The target is an endonuclease from Bacteroidota.

Target sequence: MKKTYSFWVYITTNPERSTLYIGMTNNLIRRLVEHYMQRGTSEHFTGRYYCYSLVWYEWHQYVFNAIAREKELKRLLRKEKEELIAKFNPEWKFLNAEICGCWPPSPELLKELGKDDKKG

Starting minibinder sequence: GLLFEYQSEDHNFLLFRNGVAVLTAYFQGEPVNVRVEVKPSDSLDEILEKIIRAIRKNFPELFDEEAERRLREFFEEIKRYLAQ

A model of the two together, with the target as the first chain:
């Protein structure tokens, strides 16, 4: 029986759209909530620069493809990252609510993520 | 939020409650992702044609006859899944 997995390479930004963060995760909703909860903290880049607003993402079935793609995107010039975003999301809409169902995260969403953290 | 997701080895299709469809696919070993606005009245065929237009606009060099054939087969697979 074949198991299927999803891995996500993604780009977030701050409210002013001046700083871009590139990441990779196997749970995009959880990762976006984590970025939001870390806002204003100094320990993480996304916290220091308020990069919790999703503007681009890309699905990958295999983790090594996602890792390689994340490294590739981190090497791009700002202009090249903007071109990538423009092809997918030309209005630079914040896609958090679309992905998560709500944004900022609701207590209901936080409860759902707590279920995912526990053993089956 | 997400209404529907279907994936194969090389394709992932997402449909969101706010009227957006997203396709990620591998063409010639390279990832392609497009996001299109859709209407509640759009059939899967109409959504596919919107996706194809976005791919041809943004990734023309990757969308050859084989890529198009495989994408159409993927959508036929989705239709069969929904018919059961």
């Amino acid at each position: 029986m074949k198991k299927t997995y999803s891995f996500w390479v993604y780009i977030t930004t701050n409210p002013e759209r001046s700083t871009l963060y590139i990441g990779m995760t196997n749970n995009l909703i959880r990762r976006l909530v984590e970025h939001y909860m870390q806002r204003g903290t100094s320990e993480h880049f996304t916290g220091r620069y308020y990069c919790y607003s999703l503007v681009w993402y890309e699905w990958h079935q295999y983790v090594f493809n996602a890792i390689a793609r994340e490294k590739e995107l981190k090497r791009l010039l700002r202009k090249e990252k903007e071109e990538l975003i423009a092809k997918f999301n030309p209005e630079w809409k914040f896609l958090n609510a679309e992905i998560c169902g709500c944004w900022p995260p609701s207590p209901e969403l936080l409860k759902e993520l707590g279920k995912d953290d526990k053993k089956g | 939020g997400l209404l529907f997701e279907y994936q194969s080895e090389d394709h992932n299709f997402l449909l969101f409650r706010n009227g957006v469809a997203v396709l990620t696919a591998y063409f010639q070993g390279e990832p392609v992702n497009v996001r299109v606005e859709v209407k509640p009245s759009d059939s899967l065929d109409e959504i596919l044609e919107k996706i194809i237009r976005a791919i041809r606009k943004n990734f023309p060099e990757l969308f050859d006859e084989e890529a198009e054939r495989r994408l159409r087969e993927f959508f036929e697979e989705i239709k069969r899944y929904l018919a059961q």

All structures and outcomes described here are computed predictions about the binding interface, not measurements.

The first variant carries N12L, in the binder's second strand, where Asn12 rests against target Trp59. Predicted binding is weaker, so the starting design remains the baseline, the best design so far. Leucine hardly reaches Trp59, and although binder Phe13 and Leu15 gain contacts, Gly1 loses its backbone hydrogen bond to target Glu98 and Phe16 leaves target Glu98 and Ile99. The cost may lie in this wider rearrangement.

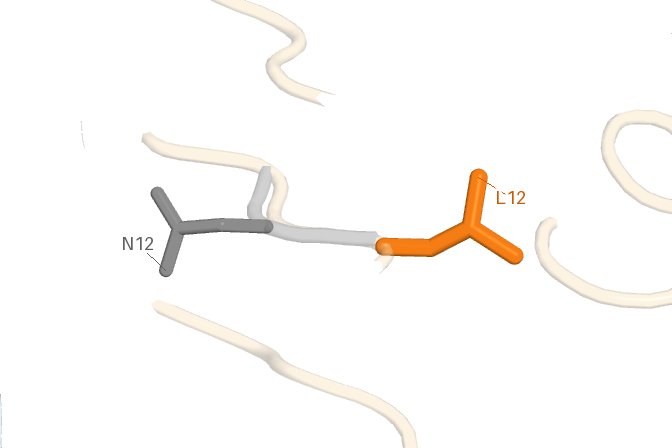
N12L, with the old binder laid onto the new pose, the old side chain gray and the new orange; target residues, blue in close-ups, are too distant to appear here. Throughout, dashed lines are the polar contacts of just the one model drawn; the text follows the consensus of the predictions, so the two can differ.

T24V replaces a hydroxyl with a methyl group in the third strand, where Thr24 lies against target Trp59. The modelled interface deteriorates. Valine keeps that contact and adds target Glu58, which suggests that extra nonpolar contact does not make up for losing a polar group here.

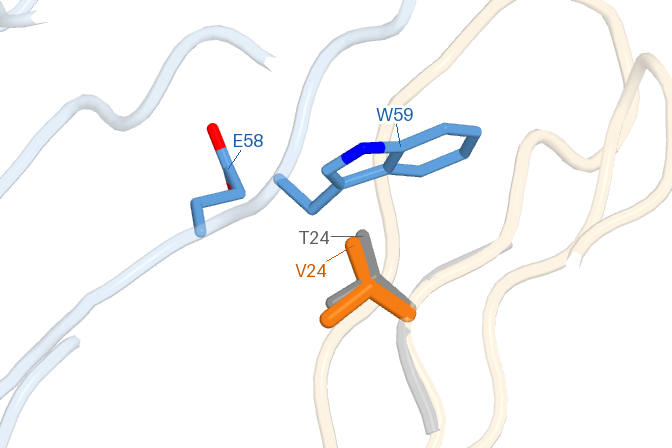
T24V beside target Glu58 and Trp59.

Further along that strand, Y26I removes a tyrosine that hydrogen-bonds to target His60. Predicted affinity is about the same, and the change is not kept. Isoleucine makes no consistent target contact, so the hydrogen bond seems dispensable in this baseline.

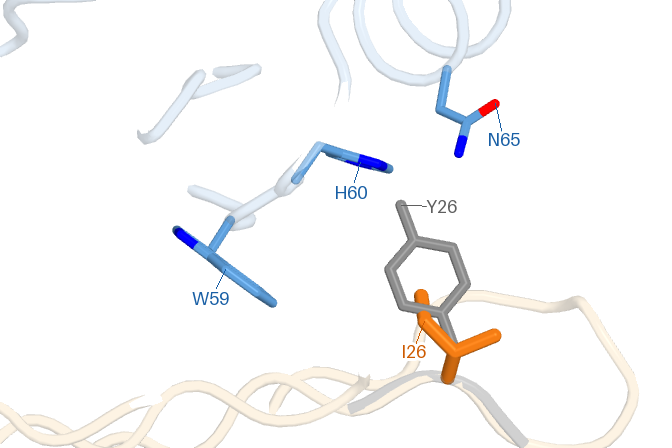
Y26I with target Trp59, His60 and Asn65.

E9T alters a binder loop residue that only grazes target Trp59, Gln61 and Tyr62. Predicted binding is essentially unchanged, and the baseline stands. Threonine skims the same residues, probably too lightly for the difference to matter.

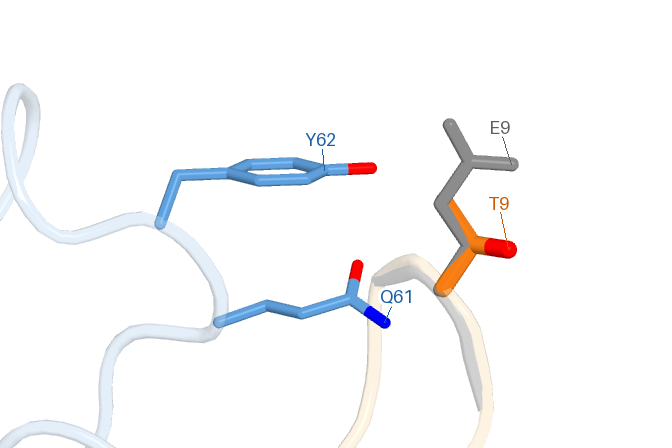
E9T near target Gln61 and Tyr62.

In the fourth strand, N33Q lengthens a side chain that hydrogen-bonds to the backbone of target Tyr57 and fits against target Trp56, Glu58 and Phe88. The change is expected to reduce affinity greatly. The variant cannot be placed reliably on the target, so its contacts are unknown; the extra methylene may carry the amide beyond its backbone partner.

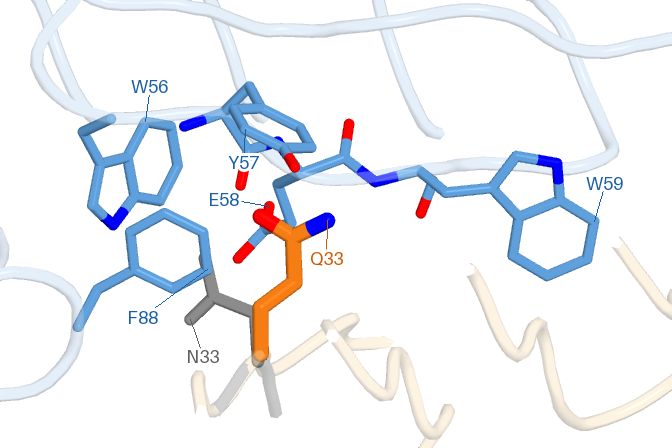
N33Q, laid onto the earlier design's pose, with target Trp56, Tyr57, Glu58, Trp59 and Phe88.

T24N puts an amide in place of the third-strand threonine that touches target Trp59. Predicted affinity rises, and this variant becomes the baseline. Asn24 still lies against Trp59 and now also hydrogen-bonds to its backbone. Neither threonine nor valine makes that bond, so a polar group with suitable reach is the likely advantage.

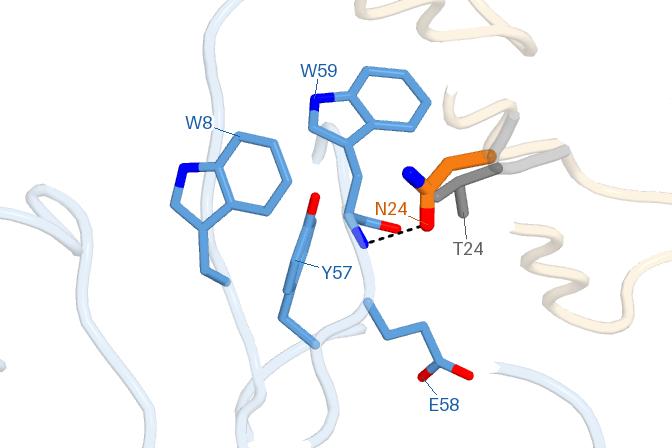
T24N among target Trp8, Tyr57, Glu58 and Trp59.

With Asn24 in place, N12L again replaces the second-strand asparagine next to target Trp59. This variant is expected to be a much weaker binder. The pose shifts, leucine scarcely meets Trp59, and binder His11 and Phe13 find new contacts. As before, Gly1 and Phe16 lose their hold around target Glu98, suggesting that Asn12 helps seat the binder as a whole.

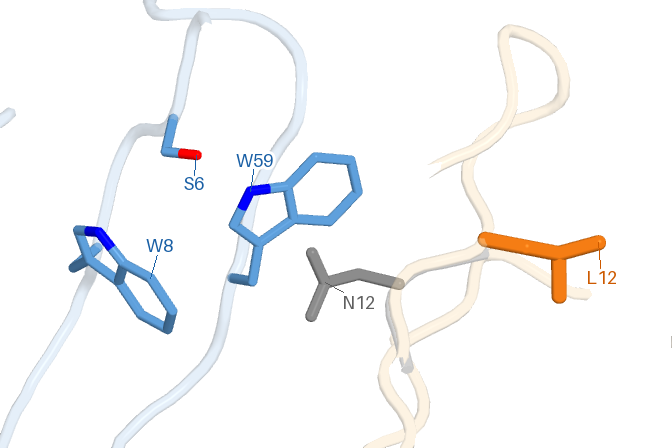
N12L with target Ser6, Trp8 and Trp59.

R35M removes a positive charge from the fourth strand. Arg35 forms a salt bridge with target Glu98 and lies along target Phe88 and Leu95, though close to the like charge of target Lys93. Predicted affinity falls sharply. Methionine keeps the nonpolar contacts and adds target Asn89, but the salt bridge goes, as does the bond from binder Gly1 to Glu98. Pairing with Glu98 apparently outweighs any repulsion from Lys93.

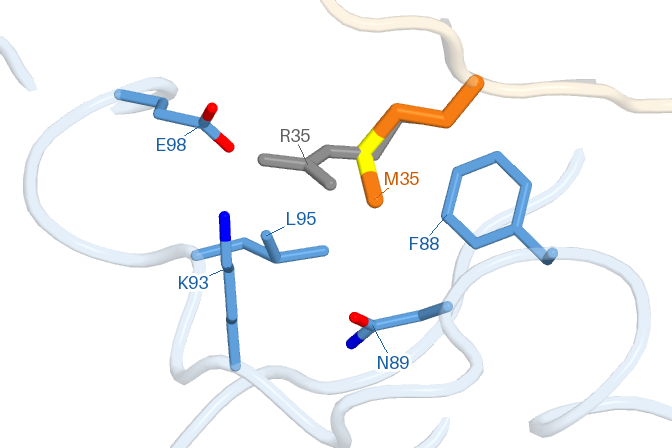
R35M amid target Phe88, Asn89, Lys93, Leu95 and Glu98.

R35I exchanges the same arginine, the partner of target Glu98, for a short, branched hydrocarbon. Predicted binding is far weaker. No dependable pose emerges from which to read contacts, but isoleucine cannot form a salt bridge, which plausibly contributes.

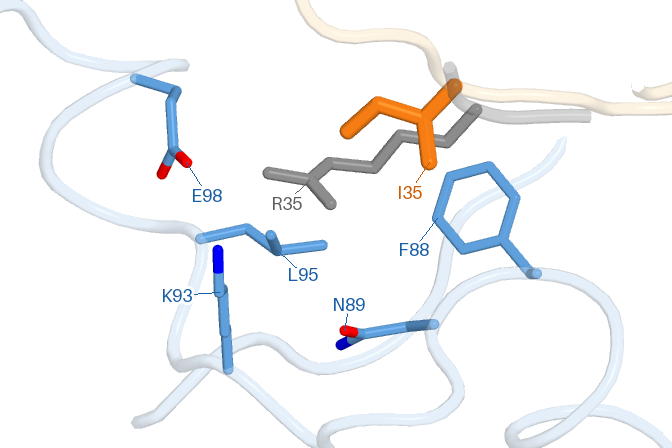
R35I with target Phe88, Asn89, Lys93, Leu95 and Glu98.

In the second strand, F16N swaps a ring that leans on target Glu98 and Ile99 for a small amide. The modelled interface deteriorates markedly. Asparagine reaches Glu98 but not Ile99, and binder Gly1 loses its backbone bond to Glu98. A large nonpolar side chain is probably needed to cover Ile99.

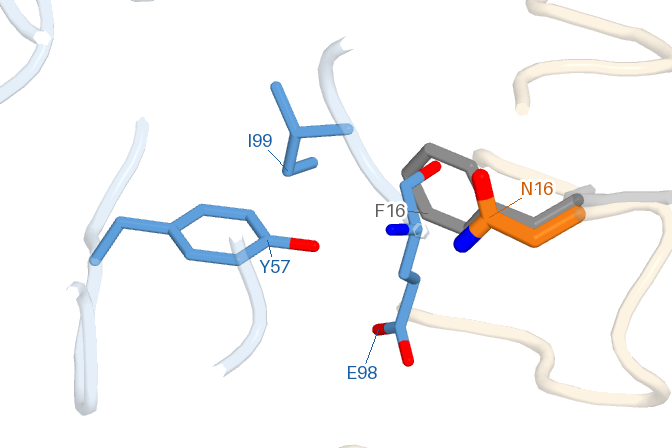
F16N beside target Tyr57, Glu98 and Ile99.

R35Y substitutes a phenol for the arginine that touches target Phe88 and Leu95 and pairs with Glu98. It is expected to reduce affinity substantially. Tyrosine preserves the nonpolar contacts and even hydrogen-bonds to target Lys93 and Glu98. Like methionine and isoleucine, however, it is neutral, which points to charge as the feature that matters.

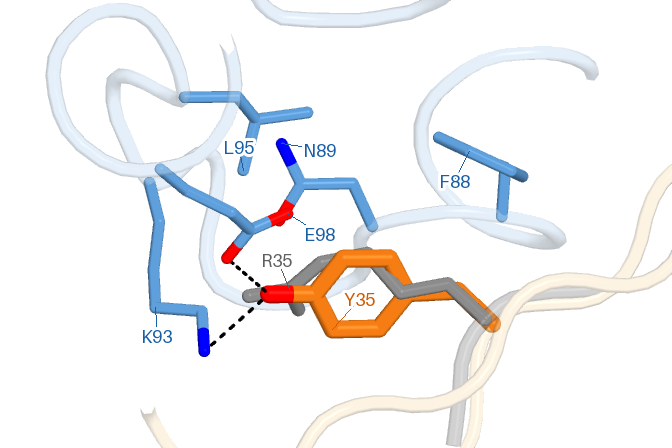
R35Y among target Phe88, Asn89, Lys93, Leu95 and Glu98.

Y26R introduces a charge in the third strand, where Tyr26 now both touches and hydrogen-bonds to target His60. Predicted affinity falls. Arginine only brushes target His60 and Asn65. Since isoleucine gives up the hydrogen bond without evident cost, arginine's charge or flexibility may be responsible, or tyrosine may matter more in this baseline.

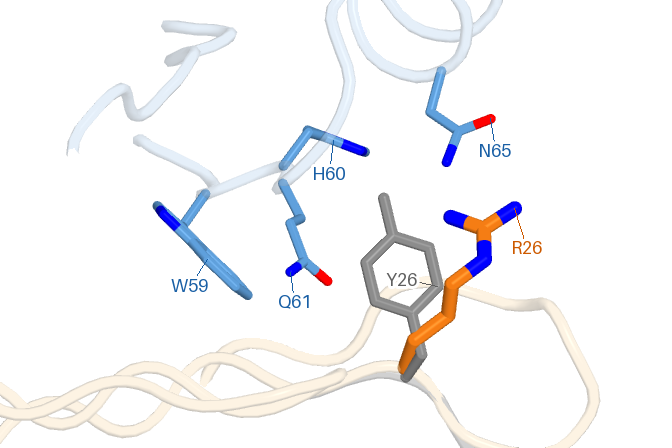
Y26R near target Trp59, His60, Gln61 and Asn65.

N33Q is now made on the Asn24 baseline, where Asn33 contacts target Trp56 and Phe88 and bonds to the Tyr57 backbone. Predicted binding is much weaker. Glutamine touches target Trp56, Glu58 and Phe88 but lacks the backbone bond, while binder Val22 and Tyr26 lose packing against target Tyr57 and His60, respectively. The site appears to need the shorter amide.

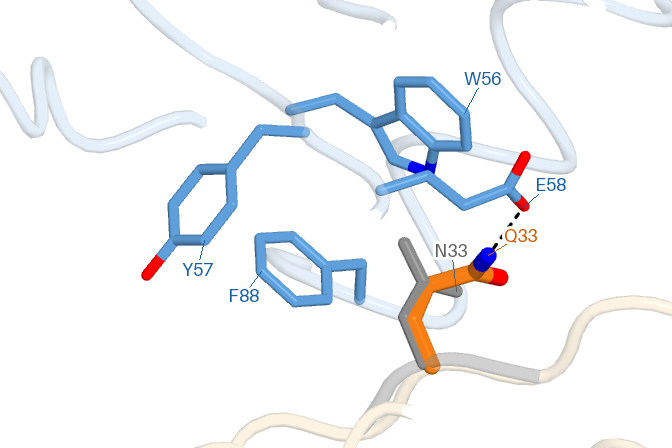
N33Q with target Trp56, Tyr57, Glu58 and Phe88.

D10L makes an acidic loop residue nonpolar; Asp10 has only glancing contact with target Trp59 and Gln61. The change is expected to enhance affinity, and it joins T24N in the baseline. Leucine itself merely skims Trp59, while binder Asn24 gains contact with target Glu58. The contacts explain little, though removing a charge may help the loop settle.

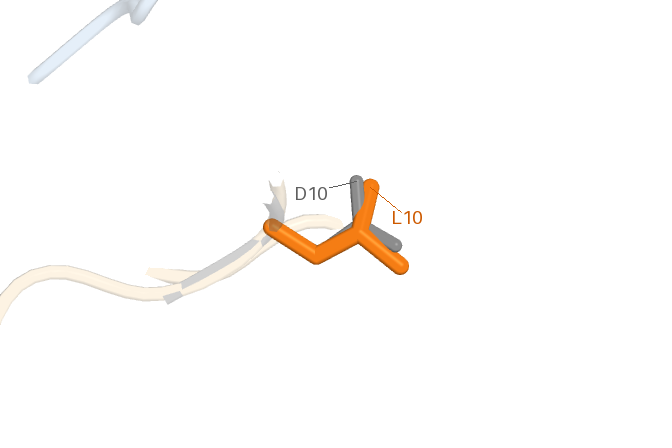
D10L, with no target residue near enough to be drawn.

Next door, at the start of the second strand, H11K replaces a histidine that hardly meets target Trp59. Predicted affinity falls steeply. Lysine lies against target Tyr62 and binder Asn33 gains target Glu58, but binder Gln7 loses its hydrogen bond to the backbone of target Tyr5. The new contact may come at the price of displacing the first strand.

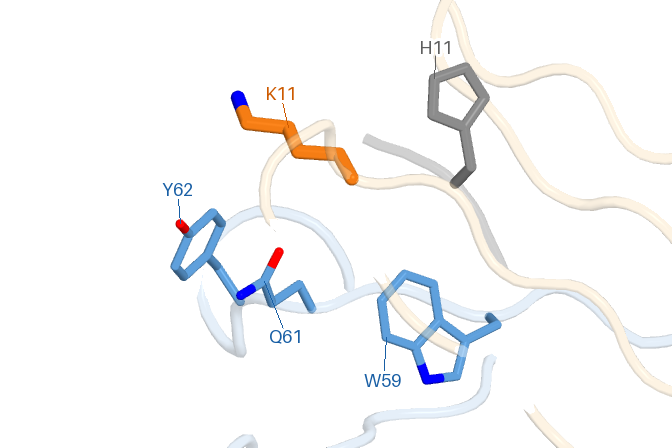
H11K beside target Trp59, Gln61 and Tyr62.

E9Q neutralizes the loop glutamate, which in this baseline hydrogen-bonds to target Tyr62. The variant is expected to be a far weaker binder. Glutamine has no lasting target contact. Binder His11 and Phe13 gain contacts, but Gln7 loses its bonds to target Tyr5 and Ser6, and Gly1 its bond to target Glu98. Given the neutral result for E9T earlier, Glu9 may matter only once it engages Tyr62.

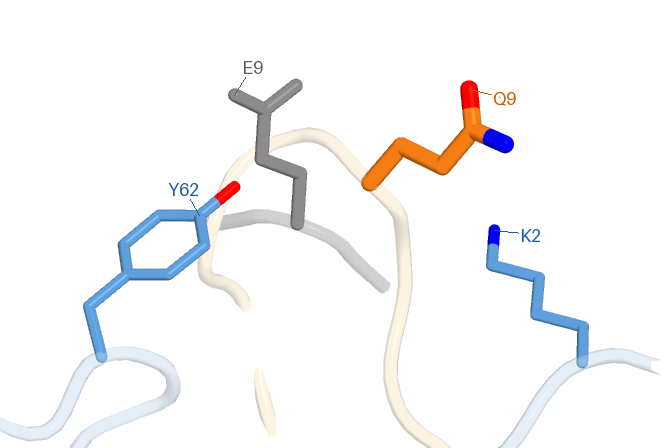
E9Q with target Lys2 and Tyr62.

F16T places a small, branched residue where the second-strand phenylalanine meets target Glu98 and Ile99. Predicted binding is weaker. Like asparagine, threonine retains Glu98 and loses Ile99, supporting a role for the ring. Its milder penalty might reflect threonine's preference for strands, although the baselines differ.

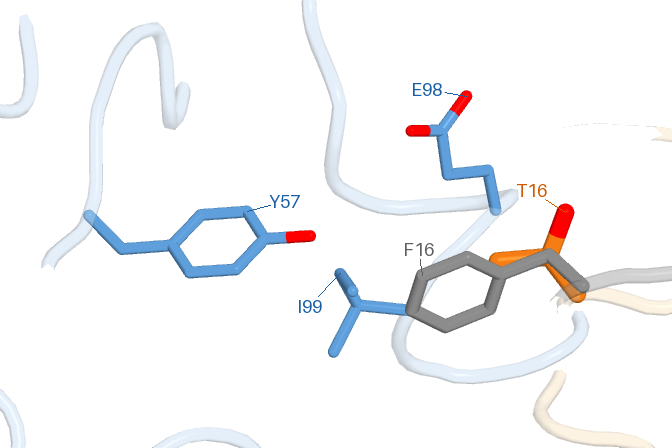
F16T near target Tyr57, Glu98 and Ile99.

In the first strand, E5V replaces a glutamate in faint contact with target Ser6. The modelled interface deteriorates severely. Valine reaches target Trp59 and binder Phe59 meets target Lys87, but hydrogen bonds vanish from binder Gln7 to the target's Tyr5 backbone, from Glu9 to Tyr62, and from Asn24 to the Trp59 backbone. The added packing seems to pull these polar groups out of line.

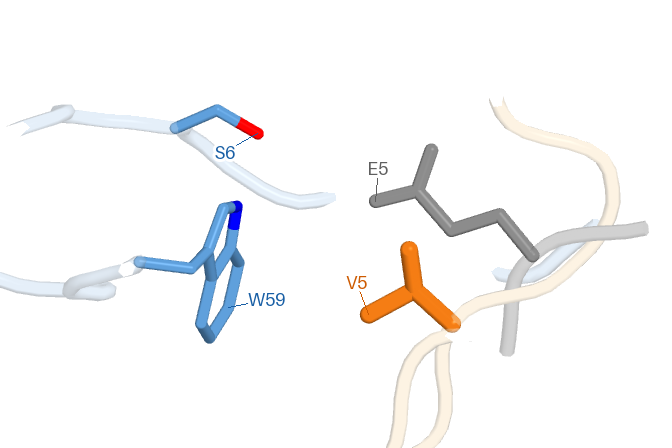
E5V beside target Ser6 and Trp59.

L10W enlarges the loop leucine that lightly brushes target Trp59. Predicted affinity holds roughly level, so Leu10 stays. Tryptophan and binder Glu9 both settle against target Tyr62, and the backbone of binder Ser8 bonds to target Gln61. These additions bring no clear benefit, hinting that replacing aspartate matters more than the size of the nonpolar replacement.

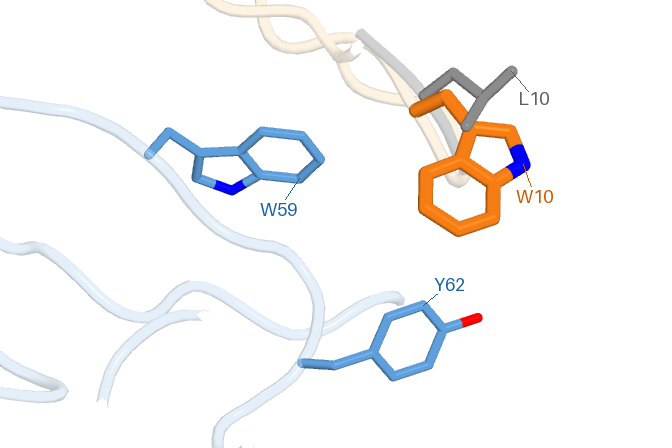
L10W with target Trp59 and Tyr62.

The best design overall carries T24N and D10L. It is expected to be a much stronger binder than the starting design, and its interface is predicted with confidence.

Final sequence: GLLFEYQSELHNFLLFRNGVAVLNAYFQGEPVNVRVEVKPSDSLDEILEKIIRAIRKNFPELFDEEAERRLREFFEEIKRYLAQ

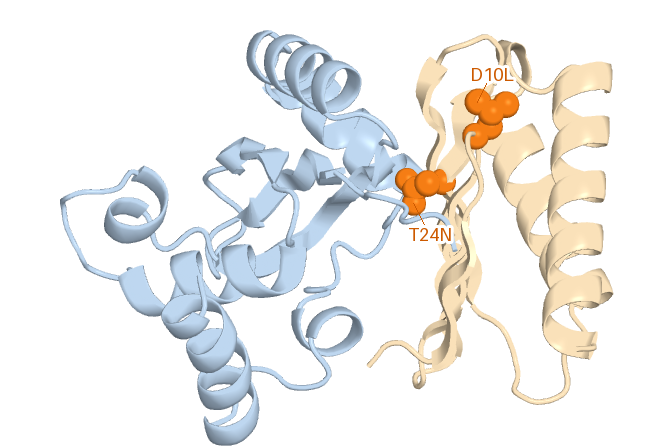
The final complex, with the target pale blue, the binder pale orange, and the side chains changed by D10L and T24N as orange spheres.

Against this target, the predictions favor a binder sheet that offers short amides to the backbone of a target strand: Asn33 to Tyr57, and Asn24 to Trp59. Around target Glu98 they favor the positive charge of binder Arg35, a backbone bond from Gly1, and the large ring of Phe16, which also covers target Ile99. Binder Leu14 and Val22 supply nonpolar contact with target Tyr57, though no variant tests them.

Near target Trp59 and Tyr62, the predictions favor keeping binder Glu5, His11 and Asn12, apparently to preserve the surrounding contacts, along with the hydrogen bonds of Gln7 and Glu9. Binder position 10 does better with a nonpolar residue than with aspartate, and position 26 tolerates isoleucine in the starting design but disfavors arginine in a later one.

The changes to avoid, by these predictions, are neutralizing position 35 or an engaged Glu9, lengthening position 33, shrinking position 16, and putting nonpolar side chains at positions 5, 12 or 24. New contacts repeatedly fail to raise predicted affinity when they cost a backbone hydrogen bond or the salt bridge to target Glu98.